Shaping a minibinder against an EVE domain-containing protein

How does a helical binder hold a surface that is part hydrocarbon and part exposed backbone? That is the problem at this site on an EVE domain-containing protein from Actinomycetes. A short helix presents leucines, alanines and an arginine, while neighboring loops offer prolines, serines, glycines and a tryptophan. Nonpolar groups need a matching shape, and polar groups that give up water need new partners.

The target sequence is: MTARGSARAVRAEDVGAWLVKASPGASDVETMRAQGFAEVRRWCVRRSYRTELVEPGAPVLLWVSGGSSRVPSGVHAVGEVTGPVERDLHPGPVDDLPMRLRPLDPPVLRLALLAHPVLSGLEVLRSPWGSNPSYLDREQLDALREVVGPGQLPATSGG

The starting binder, 94 residues long, is: DKDNFEGLTDEEKTKKHTKNIHNRAEDFREFVAQARAEGKKKGLSAAAVRAKILHGYKVVYKTTKDSIKNSKSYGFLLRLLKKIMRKLYKKYLA

The predicted pose of the binder on its target:
């Protein structure tokens, strides 16, 4: 079982999509959702070897963690990286990931992911307080594409 | 495990677990709503929709139970979880 919970570093070829995390306590997710995520044009991420793997055009997903808000936990938005990672704009090892997002309607709920044979392996589910950004591998992105249906996620080149 | 609750007292850890259990119940209610809406849209049988709901029920119980397993208050938390899960079963699966 080499794929589950692996400590191996993420490689560019492994990444299907990046995943950025919103906590309802730290972000006004209800307002962002009401605006169709149109005002979300960048996201603070922790600088690491992963941010060096990010390329403009790469798919990005917005994860909402559980909390007291009226926004259920799950994947609520999808989009693309719109430019190179913007460095040295914040104190400490924090960078901005430029992006453009659109809502998933309906969102893909945390429980639906946990109940899915492939998506239950998502890093964000196994390590909820882990890396930011997190990611989906290519098989996981393909599985998510099947769950959300046509037209909501970027097509794979093989499709 | 301990890194996710670092710096919390035992009482604060128990309160956080309690809140998480209630959040998992809300997750299940929303899951049921989406399963029923999908079933109606796709014309799925009542039995097919119920089977999906039952699967989600088993998953939420197992994953929530696993998340509290190492708590000092496990006995209390497990009783709370079971009480909530019985109510959910009666409402959505009975």
């Amino acid at each position: 079982m080499t794929a589950r919970g692996s400590a191996r570093a993420v490689r560019a070829e492994d990444v299907g999509a990046w995943l950025v995390k919103a906590s309802p306590g730290a972000s006004d997710v209800e307002t962002m959702r009401a605006q169709g995520f149109a005002e979300v044009r960048r996201w603070c991420v922790r600088r690491s070897y992963r941010t060096e793997l990010v390329e403009p055009g790469a798919p990005v997903l917005l994860w909402v963690s559980g909390g007291s808000s009226r926004v259920p936990s799950g994947v609520h938005a999808v989009g693309e990286v719109t430019g190179p990672v913007e460095r040295d704009l914040h104190p400490g090892p924090v960078d901005d990931l430029p992006m453009r997002l659109r809502p998933l309607d309906p969102p893909v709920l945390r429980l639906a992911l946990l109940a899915h044979p492939v998506l239950s392996g998502l890093e964000v589910l196994r390590s909820p307080w882990g890396s930011n950004p997190s990611y989906l591998d290519r098989e996981q992105l393909d599985a998510l594409r099947e769950v959300v249906g046509p037209g909501q996620l970027p097509a794979t080149s093989g499709g | 495990d301990k890194d996710n609750f670092e710096g919390l007292t035992d009482e604060e850890k128990t309160k956080k677990h309690t809140k998480n259990i209630h959040n998992r119940a809300e997750d299940f209610r929303e899951f049921v709503a989406q399963a029923r809406a999908e079933g109606k849209k796709k014309g799925l049988s009542a039995a097919a929709v119920r089977a999906k709901i039952l699967h989600g029920y088993k998953v939420v119980y197992k994953t929530t139970k696993d998340s509290i397993k190492n708590s000092k208050s496990y006995g209390f938390l497990l009783r709370l979880l079971k009480k909530i899960m019985r109510k959910l079963y009666k409402k959505y699966l009975a």

All the structures here are computer models, and every effect on binding is predicted from them rather than measured. Substitutions are always in the binder, and each mutant is built on and compared with the incumbent, the best design so far.

Does p.Gln34Ile strengthen binding? Gln34, in the binder's first helix, rests against target Pro106 and Leu109 and hydrogen-bonds to the backbone of Pro107. No, predicted binding gets much weaker, and the mutant has no reliable bound arrangement. Isoleucine might seem suited to such nonpolar neighbors, but its side chain cannot make the hydrogen bond, which probably helps locate the helix.

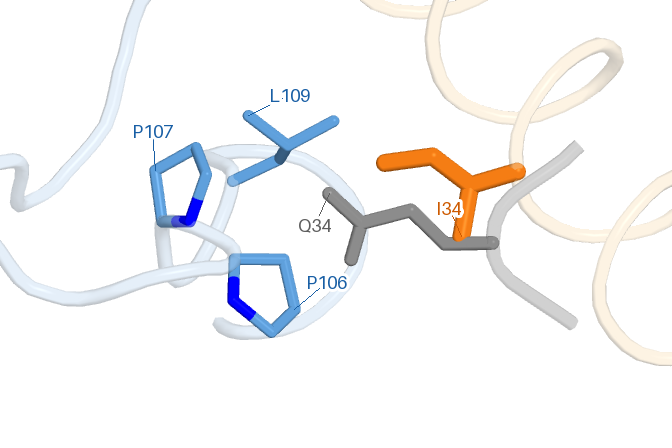
The p.Gln34Ile site, with the old side chain in gray, the new one in orange, and target Pro106, Pro107 and Leu109 in blue. The close-ups each come from a single predicted structure, whose polar contacts are dashed; the description keeps to bonds found in a majority of the models.

Should p.Phe31Ile be considered a gain-of-binding substitution? Phe31, a turn earlier in that helix, lies against target Leu111 and Ala112. No, it is predicted to lose binding. The binder sits differently, and isoleucine only grazes Leu111. A smaller, branched side chain apparently cannot cover this patch as the broad ring does.

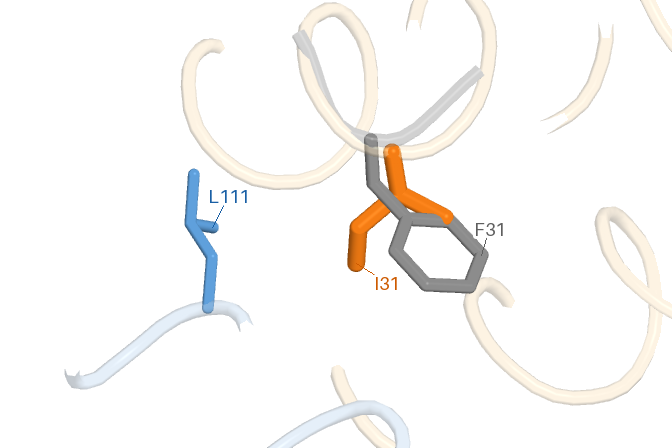
The p.Phe31Ile site beside target Leu111, with the old binder superimposed on the new pose.

Would p.Asn4Trp be preferred over the incumbent? Asn4, in a loop near the binder's N terminus, contacts target Trp129. No, neither is predicted to bind better. The new tryptophan also meets Trp129, so the extra aromatic surface seems to add little here.

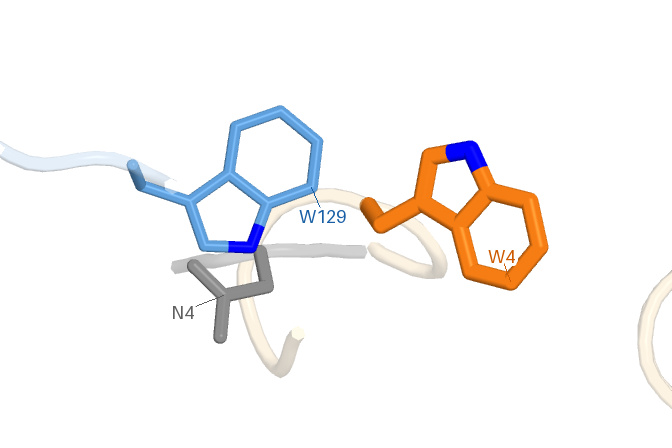
The p.Asn4Trp substitution beside target Trp129.

Does p.Val59Asn impair binding? Val59, in the binder's second helix, nestles among target Leu111, Leu114 and Ala115. Yes, computed binding is severely impaired, and no dependable pose emerges. The likely cost is burying a polar amide among side chains that offer it no hydrogen bonds.

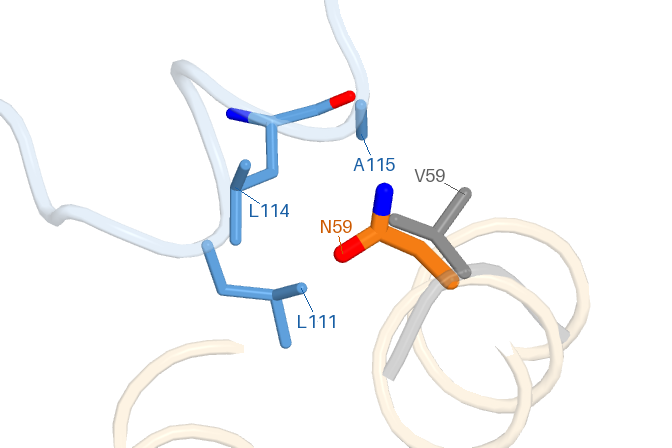
The p.Val59Asn mutant placed on the earlier pose, with target Leu111, Leu114 and Ala115.

Does p.Asn23Phe tighten the hold on the target? Asn23, in the first helix, just brushes target Gly67. Yes, predicted binding strengthens, and this mutant becomes the incumbent. The ring lies against target Gly67 and Ser68, plausibly because glycine leaves the loop's backbone open to a flat side chain.

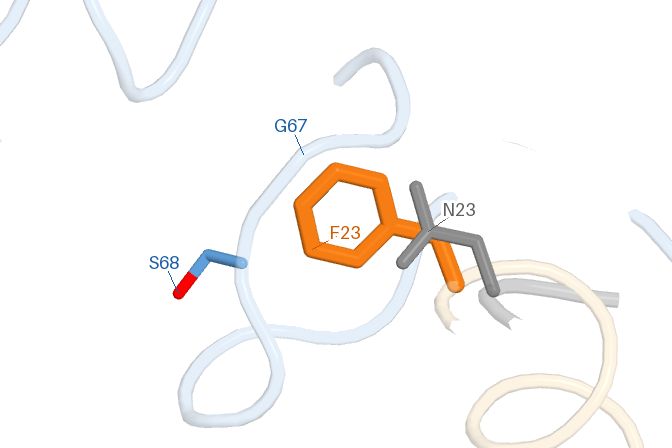
The p.Asn23Phe substitution with target Gly67 and Ser68.

Does p.Glu30His/p.Phe31Leu count as a gain-of-binding mutant? In the first helix, Glu30 contacts target Pro72 and Leu109, while Phe31 covers target Leu111 and Ala112. No, the predicted loss is large. His30 touches Pro72 and hydrogen-bonds to the backbone of target Ser68, but Leu31 reaches only Leu111. Binder Asp27 gains a salt bridge to target Arg110, while binder Phe28 loses Leu111. Given the earlier isoleucine result, the missing ring is a reasonable suspect, though this pair cannot separate the two effects.

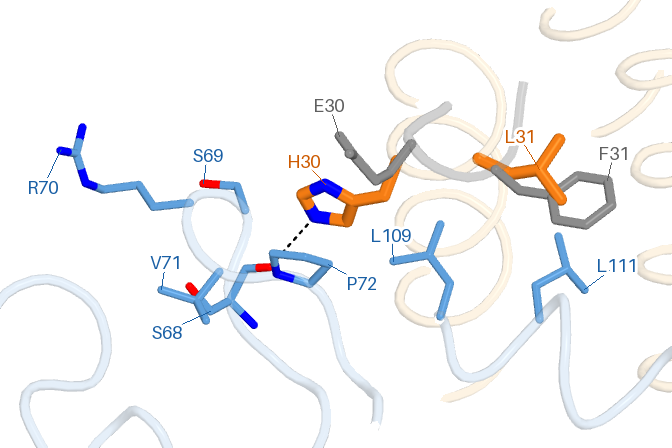
The p.Glu30His/p.Phe31Leu pair with target Ser68 through Pro72, Leu109 and Leu111.

Would p.Asp3Glu engage the target better than the incumbent? Asp3, in the binder's N-terminal loop, makes a backbone hydrogen bond to target Trp129. No, the two are predicted to bind about equally. Glutamate keeps no persistent contact, which suggests that the bond is worth little.

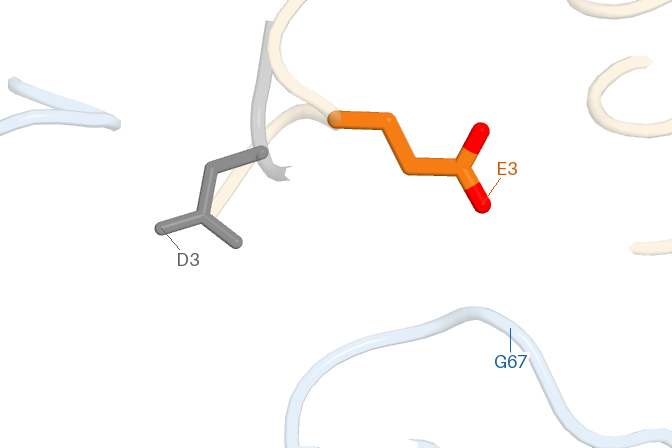
The p.Asp3Glu site and target Gly67, with the old binder superimposed on the new pose.

Does p.Asn4Asp harm binding? In the incumbent, Asn4 only skims target Trp129. Yes, predicted binding is impaired. Aspartate finds no lasting partner on the target. Its negative charge may be unwelcome, but losing so faint a contact does not explain the result.

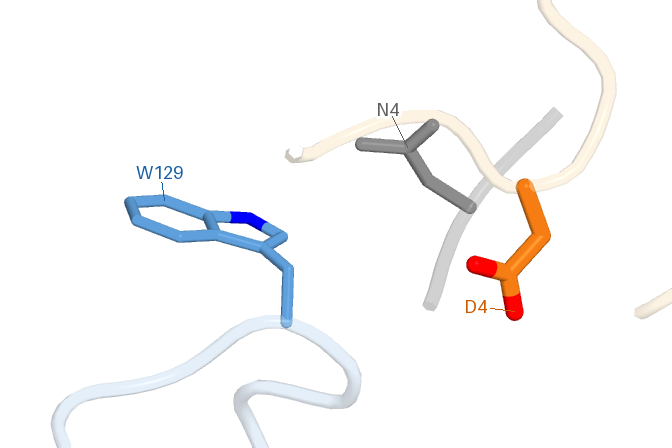
The p.Asn4Asp substitution with target Trp129.

Does p.Phe31Val make binding stronger? Again the binder's ring over target Leu111 and Ala112 is replaced. No, modelled binding is far weaker, with no convincing placement of the binder. Valine is smaller still than isoleucine and probably falls further short of the patch, so being nonpolar appears insufficient.

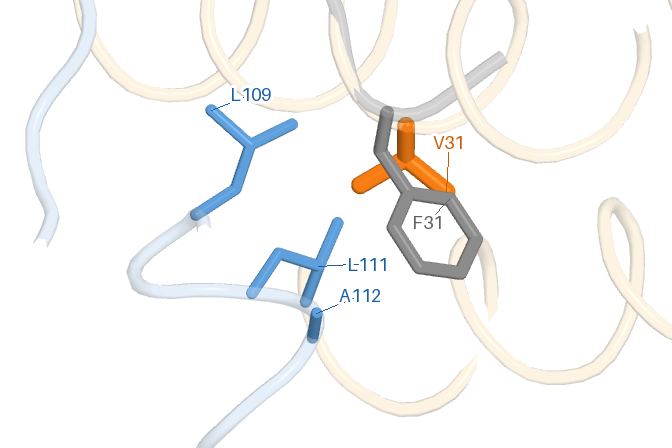
The p.Phe31Val mutant placed on the earlier pose, with target Leu109, Leu111 and Ala112.

Should we call p.His55Tyr a gain-of-binding substitution? His55, in the second helix, leans on target Ala115 and hydrogen-bonds to its backbone. No, it loses a great deal of predicted binding. Tyrosine keeps the contact without the bond, while binder Gln34 slips off target Pro106 and binder Val59 off Ala115. The longer side chain may be nudging the whole binder out of place.

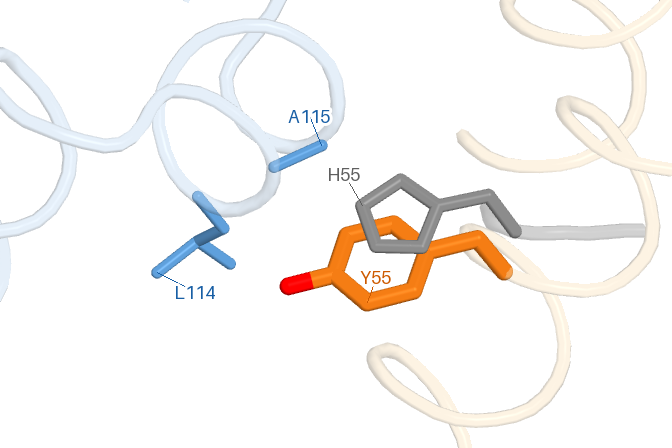
The p.His55Tyr substitution with target Leu114 and Ala115.

Would p.Arg24Pro/p.Phe31Lys be favored over the incumbent? Arg24, in the first helix, lies against target Arg110 despite their like charges, and Phe31 covers target Leu111 and Ala112. No, the incumbent is predicted to bind far better, and the mutant's position is uncertain. Proline removes the repulsion but tends to break helices, while lysine brings charge to a nonpolar patch. Either could be responsible.

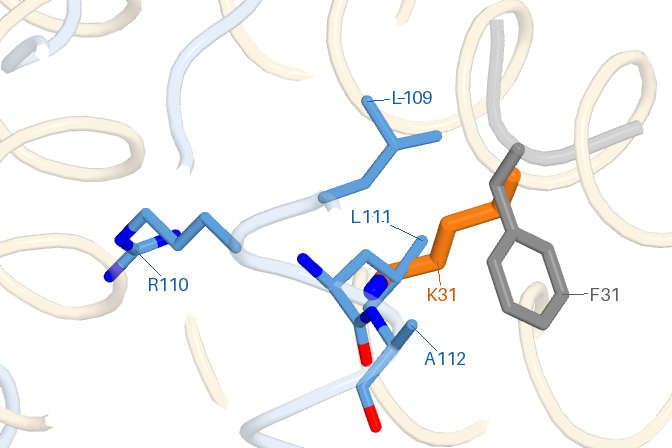
The p.Phe31Lys substitution placed on the earlier pose, with target Leu109 through Ala112.

Does p.Asp3Gly impair binding? This is the binder loop residue with a backbone hydrogen bond to target Trp129. No, predicted binding is left essentially intact, and the incumbent stays. Glycine, like glutamate, makes no regular contact, again suggesting that this bond is dispensable.

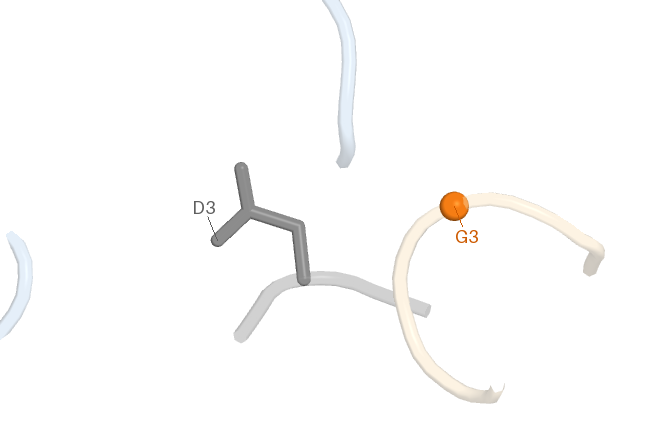
The p.Asp3Gly site, with the old binder superimposed on the new pose and no target residue near enough to draw.

Does p.Glu26Asn strengthen the interaction? Glu26, in the first helix, rests on target Ser69. Yes, computed binding is stronger, and Asn26 joins Phe23 in the new incumbent. Asparagine keeps the contact and adds a hydrogen bond to the Ser69 backbone, although binder Glu30 loses touch with target Leu109. A short amide that can both donate and accept hydrogen bonds probably suits this loop better than a carboxylate.

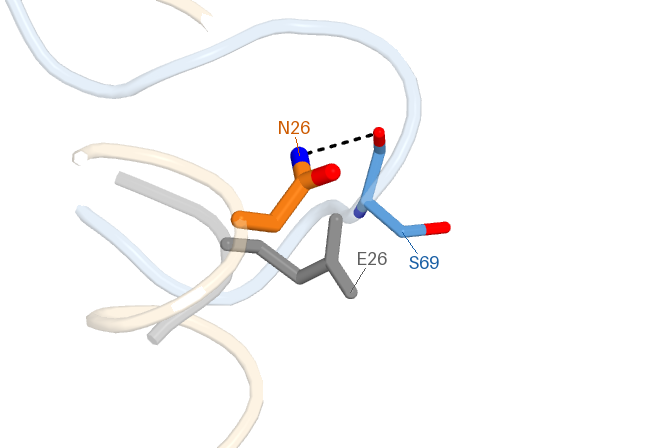
The p.Glu26Asn substitution with target Ser69.

Is p.Gly56Ala a gain-of-binding substitution? Gly56, in the second helix, makes only glancing contact with target Leu111. No, it is expected to lose binding. The added methyl group does press on Leu111, but more contact need not mean a better fit. Glycine may be what lets the helices approach closely.

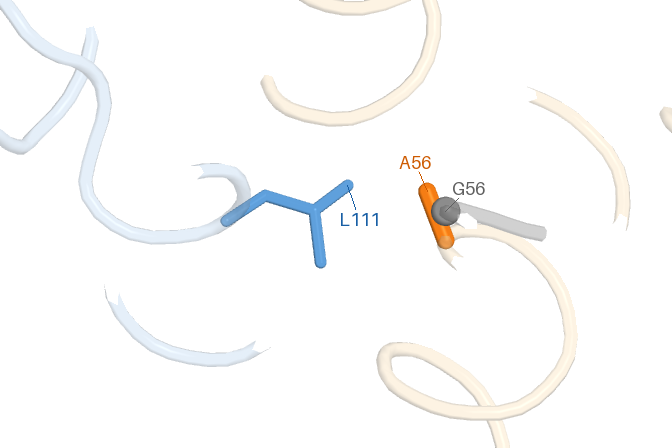
The p.Gly56Ala substitution with target Leu111.

Would p.Phe23Asn/p.Glu30His be preferred for engaging the target? Binder Phe23 lies on target Gly67 and Ser68, and binder Glu30 now contacts only target Pro72. Yes, it is predicted to bind better, and both substitutions are carried forward. The restored Asn23 merely brushes target Gly66 and Gly67, while His30 hydrogen-bonds to the Ser68 backbone and contacts target Pro72 and Leu109. Elsewhere, binder Asn26 trades its hydrogen bond to target Ser69 for contact with Ser68, binder Asp27 gains a salt bridge to target Arg110, and binder His55 lets go of target Ala115. Histidine may help by combining a flat ring with a polar group, but the gain belongs to the pair. Notice that it also appeared in a much poorer mutant, where Phe31 was missing.

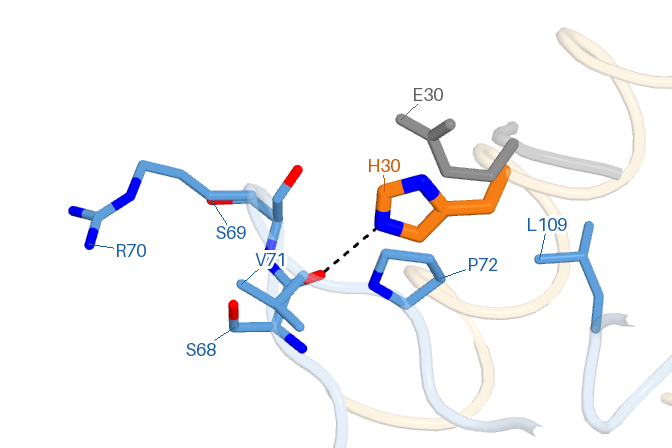
The p.Glu30His substitution with target Ser68 through Pro72 and Leu109.

Does p.Gly56Met weaken binding? Binder Gly56 still only grazes target Leu111. Yes, predicted binding is greatly impaired. Methionine reaches target Leu111 and Ala115, binder Asp27 also meets Leu111, and binder Asn26 swaps its packing against target Ser68 for a hydrogen bond to that residue's backbone. However, binder His30 loses target Leu109 and binder Phe31 loses Leu111. Together with the alanine result, this suggests that bulk here wedges the interface apart.

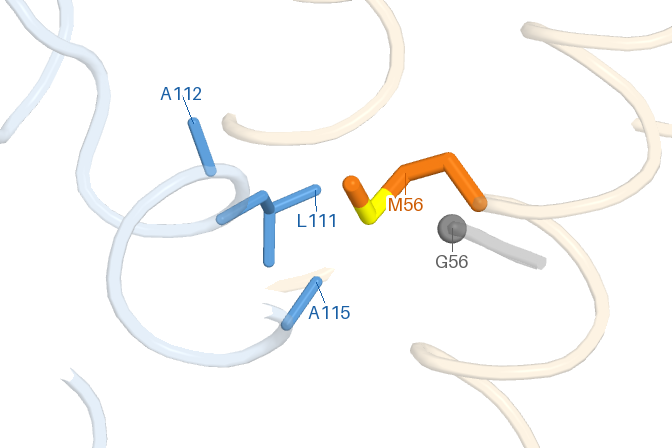
The p.Gly56Met substitution with target Leu111, Ala112 and Ala115.

The best design overall is therefore the starting binder with p.Glu26Asn/p.Glu30His, position 23 having returned to asparagine. It is predicted to bind far better than the start, and its interface is modelled with confidence.

Its sequence is: DKDNFEGLTDEEKTKKHTKNIHNRANDFRHFVAQARAEGKKKGLSAAAVRAKILHGYKVVYKTTKDSIKNSKSYGFLLRLLKKIMRKLYKKYLA

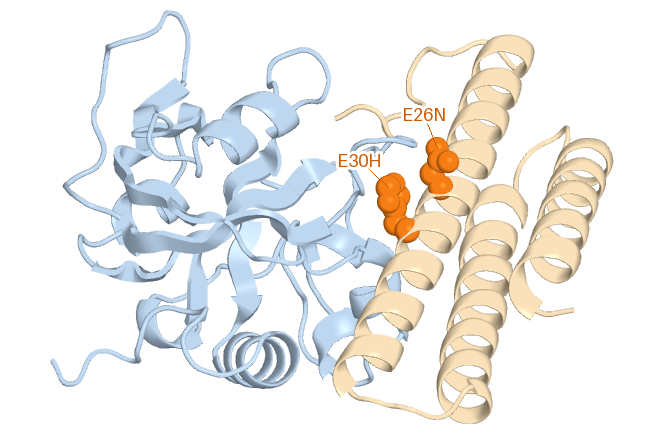
The whole final complex, with the target in pale blue, the binder in pale orange, and the side chains changed by p.Glu26Asn/p.Glu30His as orange spheres.

So what does this target want? The predictions favor a close nonpolar fit around target Leu111, supplied by binder Phe28, Phe31, Val59 and Val60, with an aromatic ring at 31 and glycine at 56 to leave room. Around that core they favor polar side chains that meet the target's loops: binder Gln34 bonding to the backbone of target Pro107, binder Asn26 against target Ser68 and Ser69, and binder His30, in the company of Asn23, bonding to the Ser68 backbone. Binder Asp27 pairs with target Arg110, though, like Phe28 and Val60, it is never varied.

In the binder, the predictions argue against smaller aliphatic residues at 31, a polar amide at 59, isoleucine at 34, added bulk at 55 or 56, and aspartate at 4. The other substitutions tried in the N-terminal loop make little computed difference.